User: The target is a bacterial acylphosphatase.

Target sequence: MTMQDHAAAATITVRGRVQGVGYRMFALRTARELGLVGTVRNEPDGRTVTIEVEGDRAAIETFAARCAQGPPRAHVEDCRIEWRTPTGQYRDFRIEV

Starting nanobody, numbered sequentially rather than by an antibody scheme: QVQLVESGGGLVQPGGSLRLSCAASGFTFDEFFMNWVRQPPGKGLEWVSGISGYSAIITYADSVEGRFTIIRDNDKKMVYLQMTSLKTEDTAVYYCAKDRRWNIKRGKYVGGLDSEGQGTQVTVSS

Here is the predicted structure of the unmutated complex.
């Protein structure tokens, strides 16, 4: 693929009741459905999930909107997105432990 | 050089309508969230509305929801704010701003503004 496919990257930070509610599996399934690669992890504070995502910019916008909703058991209080330069380092979307 | 040029302001009676425009140049337009912010007389900046690069996420301040509509045209590199049912409280200088960061859930952007424009004055008066 050429750089003209306009690959994009973002860090998405989700805060609230978002750990222990199936959030990381929700993120993984959603990213794969949208053709996105990257990672999702729980942060040690017990209230934050961090996502690194790369792929089509419009797909990342759709993904971020779904992350702001979260899975049924989640209660998302805050969802921040920051665009960044793609690294090209990801081949799939994975849960980090 | 990044430029954001606002226009379309003016004097209007309560209940009136205006359409603000923001012409953007000097950056890759669709890579940024675009926002309208305003500064009422003697007050600080107040966020009004924001829109994502591909319009998948659109947010409004509670005070303007239902009355204002934000639109972007990536081909023309324009952002618009269609204002209806204007109130005296809407009197302000309106600025267009870009940011690579945004708070999707709260309907507000995060971080500082990269505002480059001089703004456009909206005055709502009887």
């Amino acid at each position: 693929m050429t750089m003209q496919d306009h690959a994009a990257a973002a860090t998405i930070t989700v805060r609230g009741r978002v750990q222990g509610v199936g959030y990381r599996m929700f993120a993984l399934r959603t990213a794969r459905e949208l053709g996105l690669v990257g990672t999702v992890r729980n942060e040690p504070d017990g209230r934050t999930v961090t996502i690194e995502v790369e792929g089509d910019r419009a797909a990342i916008e759709t993904f971020a909107a779904r992350c702001a909703q979260g899975p049924p058991r989640a209660h998302v209080e805050d969802c921040r997105i920051e665009w960044r330069t793609p690294t090209g380092q990801y081949r799939d979307f994975r849960i980090e432990v | 050089q990044v430029q954001l040029v606002e226009s379309g302001g003016g004097l209007v009676q309560p209940g009136g309508s205006l359409r603000l425009s923001c012409a953007a140049s000097g950056f890759t337009f669709d890579e940024f969230f675009m926002n309208w912010v305003r500064q009422p007389p003697g007050k600080g900046l107040e966020w009004v509305s924001g829109i994502s690069g591909y319009s998948a996420i659109i947010t409004y301040a509670d005070s303007v929801e239902g009355r204002f509509t934000i639109i972007r045209d990536n081909d023309k590199k324009m952002v618009y704010l269609q204002m209806t049912s204007l109130k005296t409280e809407d009197t302000a200088v309106y600025y267009c701003a870009k940011d690579r960061r945004w708070n999707i859930k709260r309907g507000k952007y995060v971080g500082g503004l990269d505002s480059e424009g001089q703004g456009t004055q909206v005055t709502v008066s009887s």

All structures and effects on binding here are computed predictions, not measurements.

Weaker or stronger: the binder with arginine 101 to histidine, lysine 105 to arginine and arginine 106 to asparagine?

Advisor: Predicted stronger, so this becomes the template, the design that further changes build on. Arg105 takes over the salt bridge to target Asp78 from position 106, where Asn106 now makes a backbone hydrogen bond with target Glu77. His101 keeps the contact with target Glu82. Binder Trp102 gains packing, while Phe33 and Arg100 lose contacts. No single change can take the credit.

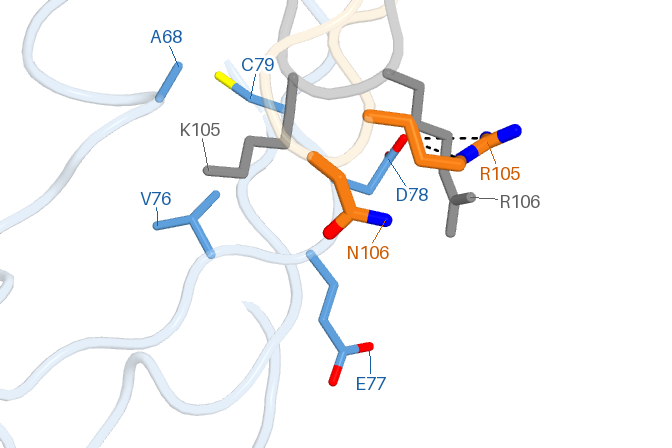
Lysine 105 to arginine and arginine 106 to asparagine near target Glu77 and Asp78, with old side chains gray, new ones orange and target residues blue. Each close-up shows one of several predicted models, with close polar atoms joined by dashes; some don't hold up in repeat predictions, and the text doesn't count them.

User: Does alanine 56 to histidine reduce predicted affinity?

Advisor: Yes, predicted affinity falls sharply. The backbone still bonds to target Glu61, but His56 trades alanine's packing against that residue for a hydrogen bond to target Thr62. A small side chain probably fits this helix face better.

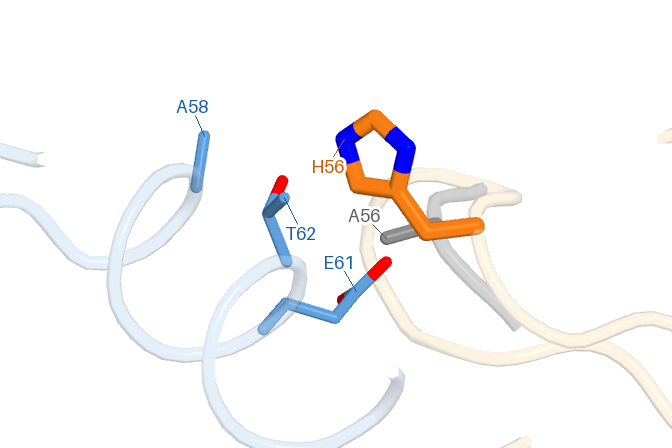
Alanine 56 to histidine beside target Glu61 and Thr62.

User: True or false: serine 55 to glycine with isoleucine 104 to phenylalanine would boost modelled affinity.

Advisor: True, modelled affinity goes up, and both changes enter the template. Position 55 keeps its backbone bond to target Glu61. In the previous template, Ile104 offers only a backbone bond to target Cys79; Phe104 keeps it and adds packing against target Ala68 and Ile81. The ring plausibly covers this nonpolar patch better, though glycine may also contribute.

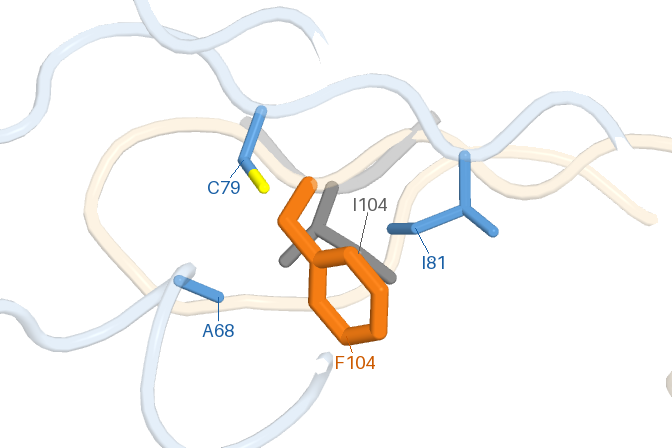
Isoleucine 104 to phenylalanine among target Ala68, Cys79 and Ile81.

User: Would you expect glutamate 31 to isoleucine with tryptophan 102 to tyrosine to destabilise the complex?

Advisor: Yes, it is predicted to be much less stable. Ile31 stays against target Arg57 and adds contacts with Trp83. Tyr102 still meets target Ile81 and Trp83 but no longer reaches Glu61. Tryptophan's larger ring may be needed to span helix and strand, but either change could be responsible.

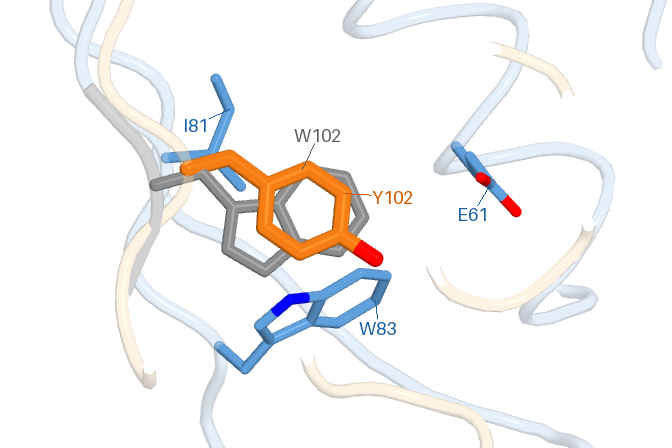
Tryptophan 102 to tyrosine near target Glu61, Ile81 and Trp83.

User: Does glutamate 31 to lysine with arginine 105 to tyrosine lower computed affinity?

Advisor: Yes, it greatly lowers computed affinity. Tyr105 only grazes target Glu77 and Asp78, and the salt bridge is gone. Lys31 gains a backbone bond to target Arg57 but brings a positive charge beside it. Both changes plausibly worsen the charge match.

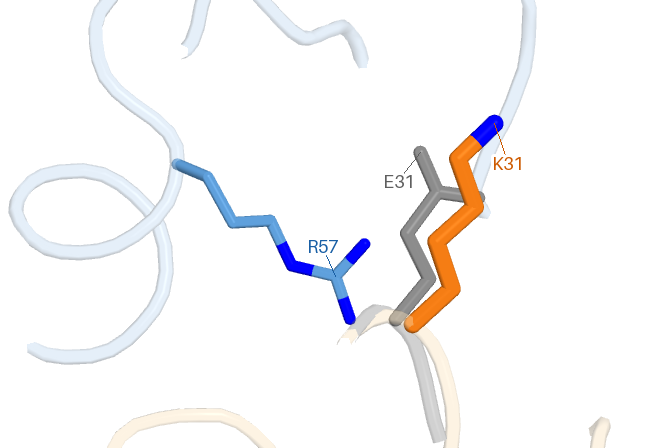
Glutamate 31 to lysine beside target Arg57.

User: Weaker or stronger: the binder with tyrosine 54 to methionine?

Advisor: Stronger in the prediction, and Met54 joins the template. Both residues lie against target Arg57, Ala58 and Glu61, with a backbone bond to Glu61. Flexible methionine may follow the helix surface more closely, but the contacts alone do not explain the gain.

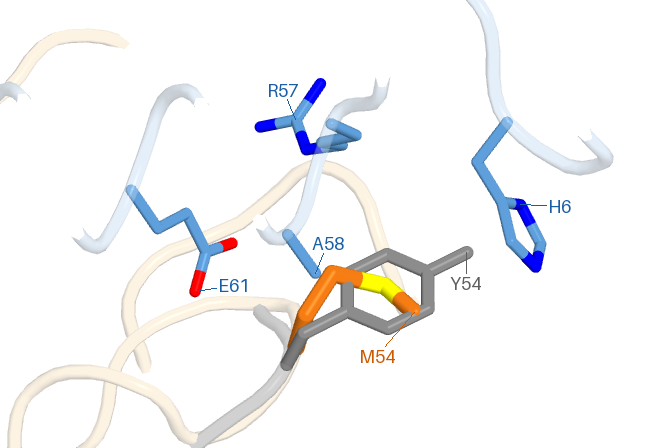
Tyrosine 54 to methionine near target Arg57, Ala58 and Glu61.

User: Do methionine 54 to leucine, histidine 101 to aspartate and phenylalanine 104 to isoleucine reduce predicted affinity?

Advisor: Yes, predicted affinity drops steeply. Leu54 loses target Arg57, Ile104 loses the packing against target Ala68 and Ile81, and Asp101 puts a negative charge near target Glu82. Lost packing and repulsion could both contribute.

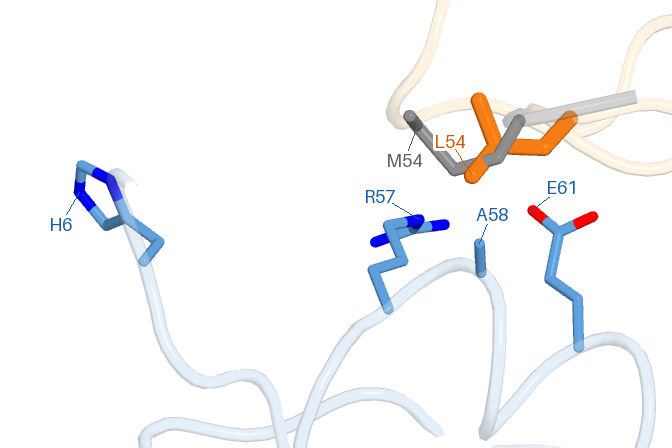
Methionine 54 to leucine near target Arg57, Ala58 and Glu61.

User: True or false: asparagine 103 to phenylalanine would boost modelled affinity.

Advisor: False; modelled affinity stays about level, so the template keeps Asn103. Its hydrogen bond to target Arg80 gives way to ring packing against Asp78 and Arg80, while binder Gly107 gains a backbone bond to target Gln69. The trade appears roughly even.

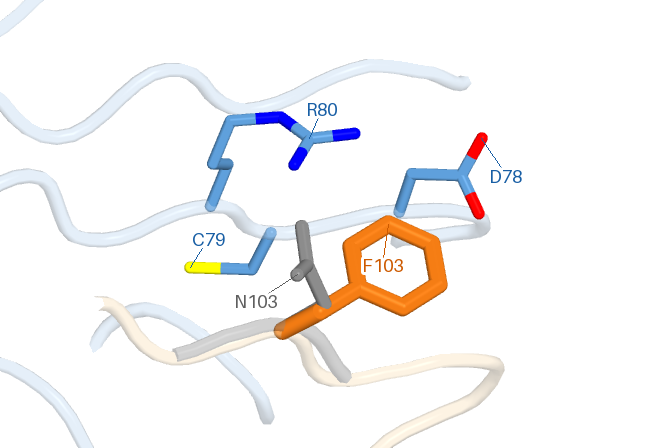
Asparagine 103 to phenylalanine beside target Asp78 and Arg80.

User: Would you expect arginine 105 to leucine to destabilise the complex?

Advisor: Yes, a large destabilisation is predicted. Leucine cannot form the salt bridge to target Asp78 and finds no lasting contact. The binder shifts: its Asp30 pairs with target Arg57, but Gly55 and His101 let go of target Glu61 and Glu82, respectively. Arg105 seems to help hold the binder's orientation.

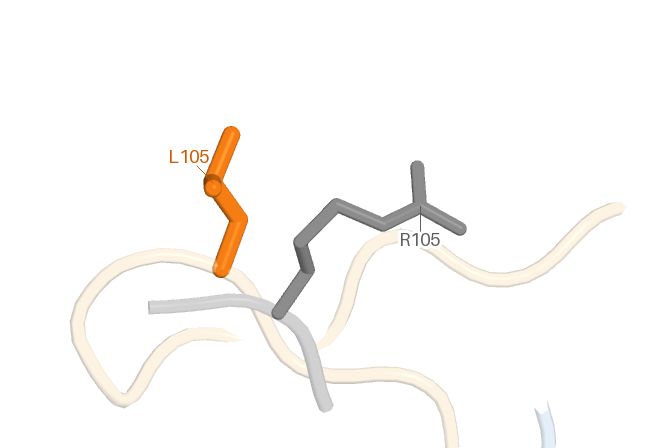
Arginine 105 to leucine, with the old binder superimposed on the new pose.

User: Does isoleucine 57 to threonine with asparagine 106 to tyrosine lower computed affinity?

Advisor: Yes, computed affinity is far lower. In the template, Ile57 rests on target Ala65 and Asn106 pairs with the backbone of target Glu77. The variant cannot be placed reliably on the target, so there are no trustworthy new contacts to explain the loss.

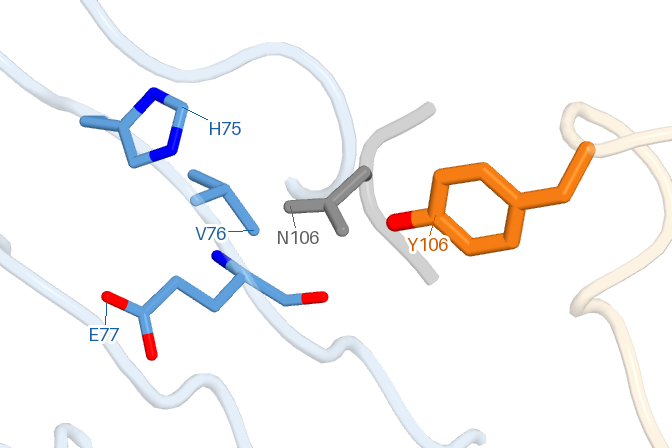
Asparagine 106 to tyrosine near target His75, Val76 and Glu77, with the variant overlaid on the template's pose.

User: Weaker or stronger: the binder with aspartate 30 to serine, histidine 101 to aspartate and asparagine 106 to arginine?

Advisor: Much weaker, by prediction. Position 30 hardly meets the target either way, and Arg106 keeps the backbone bond to target Glu77. Asp101 still bonds to the backbone of target Trp83 but loses histidine's packing there, and sits by target Glu82. That makes aspartate the likeliest cause, though it is not isolated.

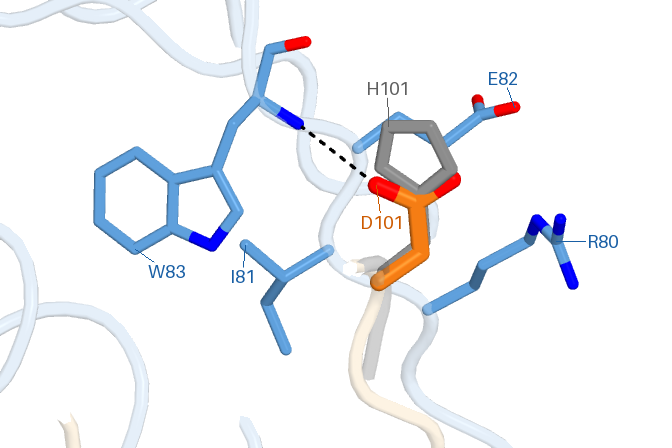
Histidine 101 to aspartate beside target Glu82 and Trp83.

User: Do methionine 34 to isoleucine, methionine 54 to tyrosine and isoleucine 57 to leucine reduce predicted affinity?

Advisor: Yes, predicted affinity decreases greatly. Positions 54 and 57 keep their partners, and 34 has no stable one, yet Trp102 loses packing against target Glu61 and Trp83, and Phe104 against target Ile81. Tyr54 undoes an earlier gain, and Ile34 might disturb the binding loop from within the nanobody.

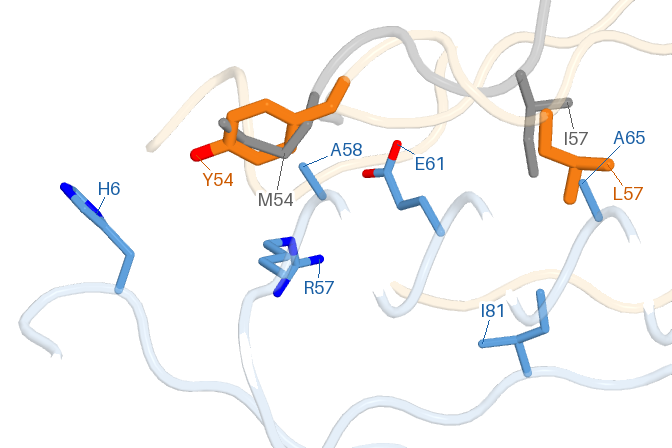
Methionine 54 to tyrosine and isoleucine 57 to leucine near target Arg57, Glu61 and Ala65.

User: True or false: methionine 54 to leucine, asparagine 103 to phenylalanine and phenylalanine 104 to isoleucine would boost modelled affinity.

Advisor: False; modelled affinity goes far down. Leu54 loses target Arg57, Ile104 loses target Ala68 and Ile81, and binder His101 leaves target Trp83. Phe103 again lies on target Asp78 and Arg80 and is about neutral alone, so suspicion falls on the other two changes.

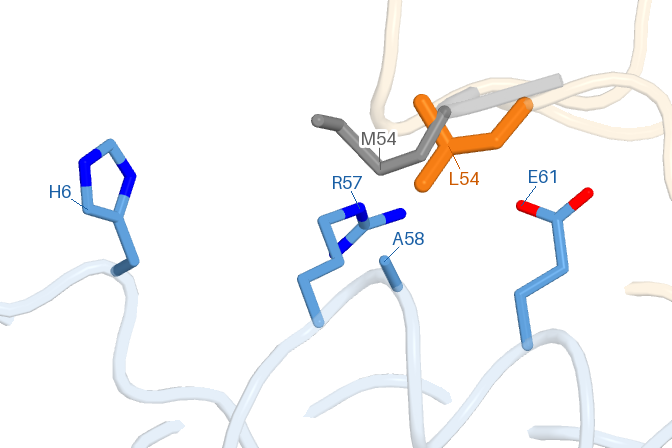
Methionine 54 to leucine beside target His6, Arg57, Ala58 and Glu61.

User: Would you expect phenylalanine 104 to isoleucine alone to destabilise the complex?

Advisor: Yes, the modelled complex is far less stable. The backbone bond to target Cys79 survives, but packing against target Ala68 and Ile81 disappears, as does that of binder His101 against target Trp83. This isolates the value of Phe104, whose ring apparently reaches a patch that the shorter, branched isoleucine covers poorly.

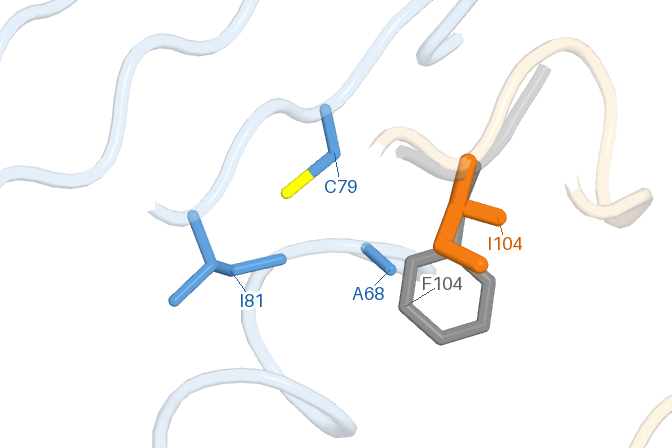
Phenylalanine 104 to isoleucine among target Ala68, Cys79 and Ile81.

User: Does arginine 105 to isoleucine lower computed affinity?

Advisor: Yes, it cuts computed affinity severely. Ile105 touches target Val76 in place of the salt bridge to Asp78, and binder Gly55 and Ala56 each lose a contact with target Glu61. As with leucine, a nonpolar side chain seems a poor substitute for the charge pair.

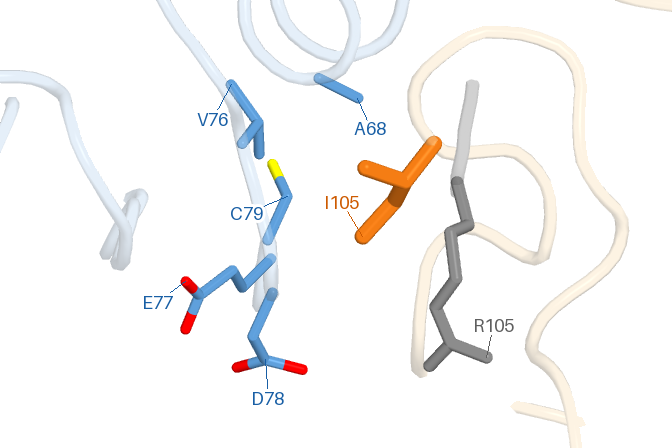
Arginine 105 to isoleucine near target Val76 and Asp78, with the old binder superimposed on the new pose.

User: Weaker or stronger: the binder with arginine 100 to glutamate and phenylalanine 104 to valine?

Advisor: Predicted far weaker. Val104 reaches target Ala68 but not Ile81, and binder His101 loses its hold on target Trp83. Position 100 only brushes that tryptophan before and after. The loss fits the need for a large side chain at 104, although the charge reversal may matter too.

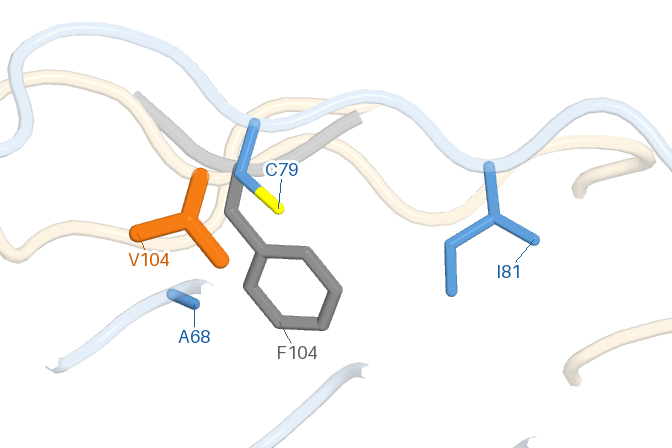
Phenylalanine 104 to valine among target Ala68, Cys79 and Ile81.

User: Do tryptophan 102 to tyrosine, phenylalanine 104 to tyrosine and asparagine 106 to arginine reduce predicted affinity?

Advisor: Yes, predicted affinity falls a long way. The three positions lose their backbone bonds to target Ile81, Cys79 and Glu77, respectively, and each tyrosine keeps only part of the earlier packing. Aromatic rings alone seem insufficient to preserve the strand pairing, though no one change can be blamed.

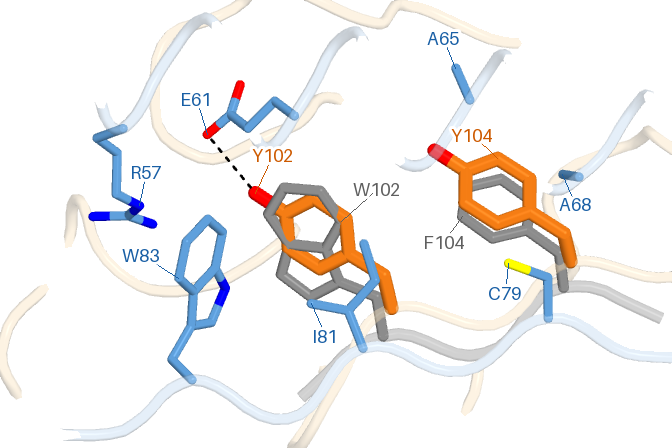
Tryptophan 102 to tyrosine and phenylalanine 104 to tyrosine near target Glu61, Ala68, Cys79 and Ile81.

User: True or false: isoleucine 57 to leucine alone would boost modelled affinity.

Advisor: True, modelled affinity rises, and Leu57 enters the template. It rests on target Ala65 as isoleucine does, but binder Ser52, Trp102 and Phe104 gain packing against target Glu61, Ala64 and Cys79, respectively, while Glu31 loses its packing against target Arg57. Leucine's different branching may let its neighbours settle closer. The earlier loss with Leu57 probably reflects the accompanying changes.

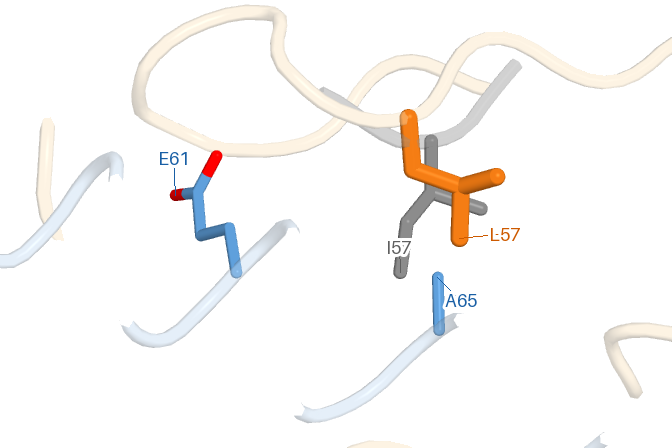
Isoleucine 57 to leucine beside target Glu61 and Ala65.

User: Which design is best overall?

Advisor: The current template, with Met54, Gly55, Leu57, His101, Phe104, Arg105 and Asn106 carried forward. It is predicted to bind far better than the start, and its interface is modelled with confidence.

Final sequence: QVQLVESGGGLVQPGGSLRLSCAASGFTFDEFFMNWVRQPPGKGLEWVSGISGMGALITYADSVEGRFTIIRDNDKKMVYLQMTSLKTEDTAVYYCAKDRHWNFRNGKYVGGLDSEGQGTQVTVSS

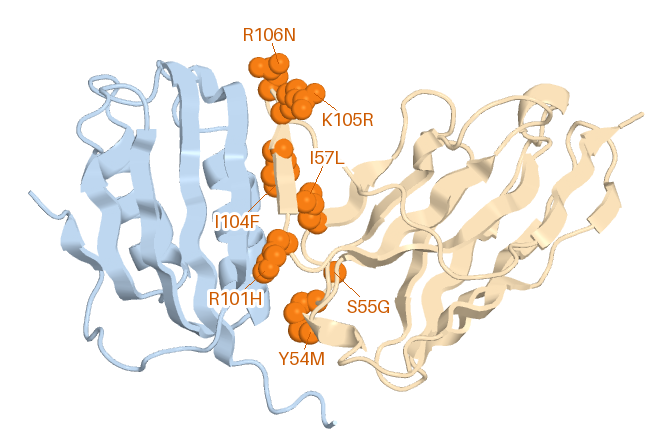
The final complex, with the target pale blue, the binder pale orange and side chains that differ from the start as orange spheres.

User: What does this target want from a binder?

Advisor: The predictions favor a loop that pairs its backbone with the target's strand, joining binder positions 102, 104 and 106 to target Ile81, Cys79 and Glu77. Large hydrophobic rings, Trp102 and especially Phe104, bridge that strand and the neighbouring helix. His101 suits target Glu82 and Trp83, while 103 accepts asparagine or phenylalanine. Arginine is favored at 105, probably for its charge near target Asp78, although that salt bridge is not a clear contact in the final model.

Along the helix, they favor hydrogen bonds to target Glu61 from binder Ser52 and the nearby backbone, with flexible methionine at 54, small alanine at 56 and leucine at 57 against target Ala65.

They argue against histidine at 56, smaller branched side chains at 104 and nonpolar ones at 105. Aspartate at 101, tyrosine at 102 and leucine at 54 also look unfavorable, though that evidence comes only from combined changes.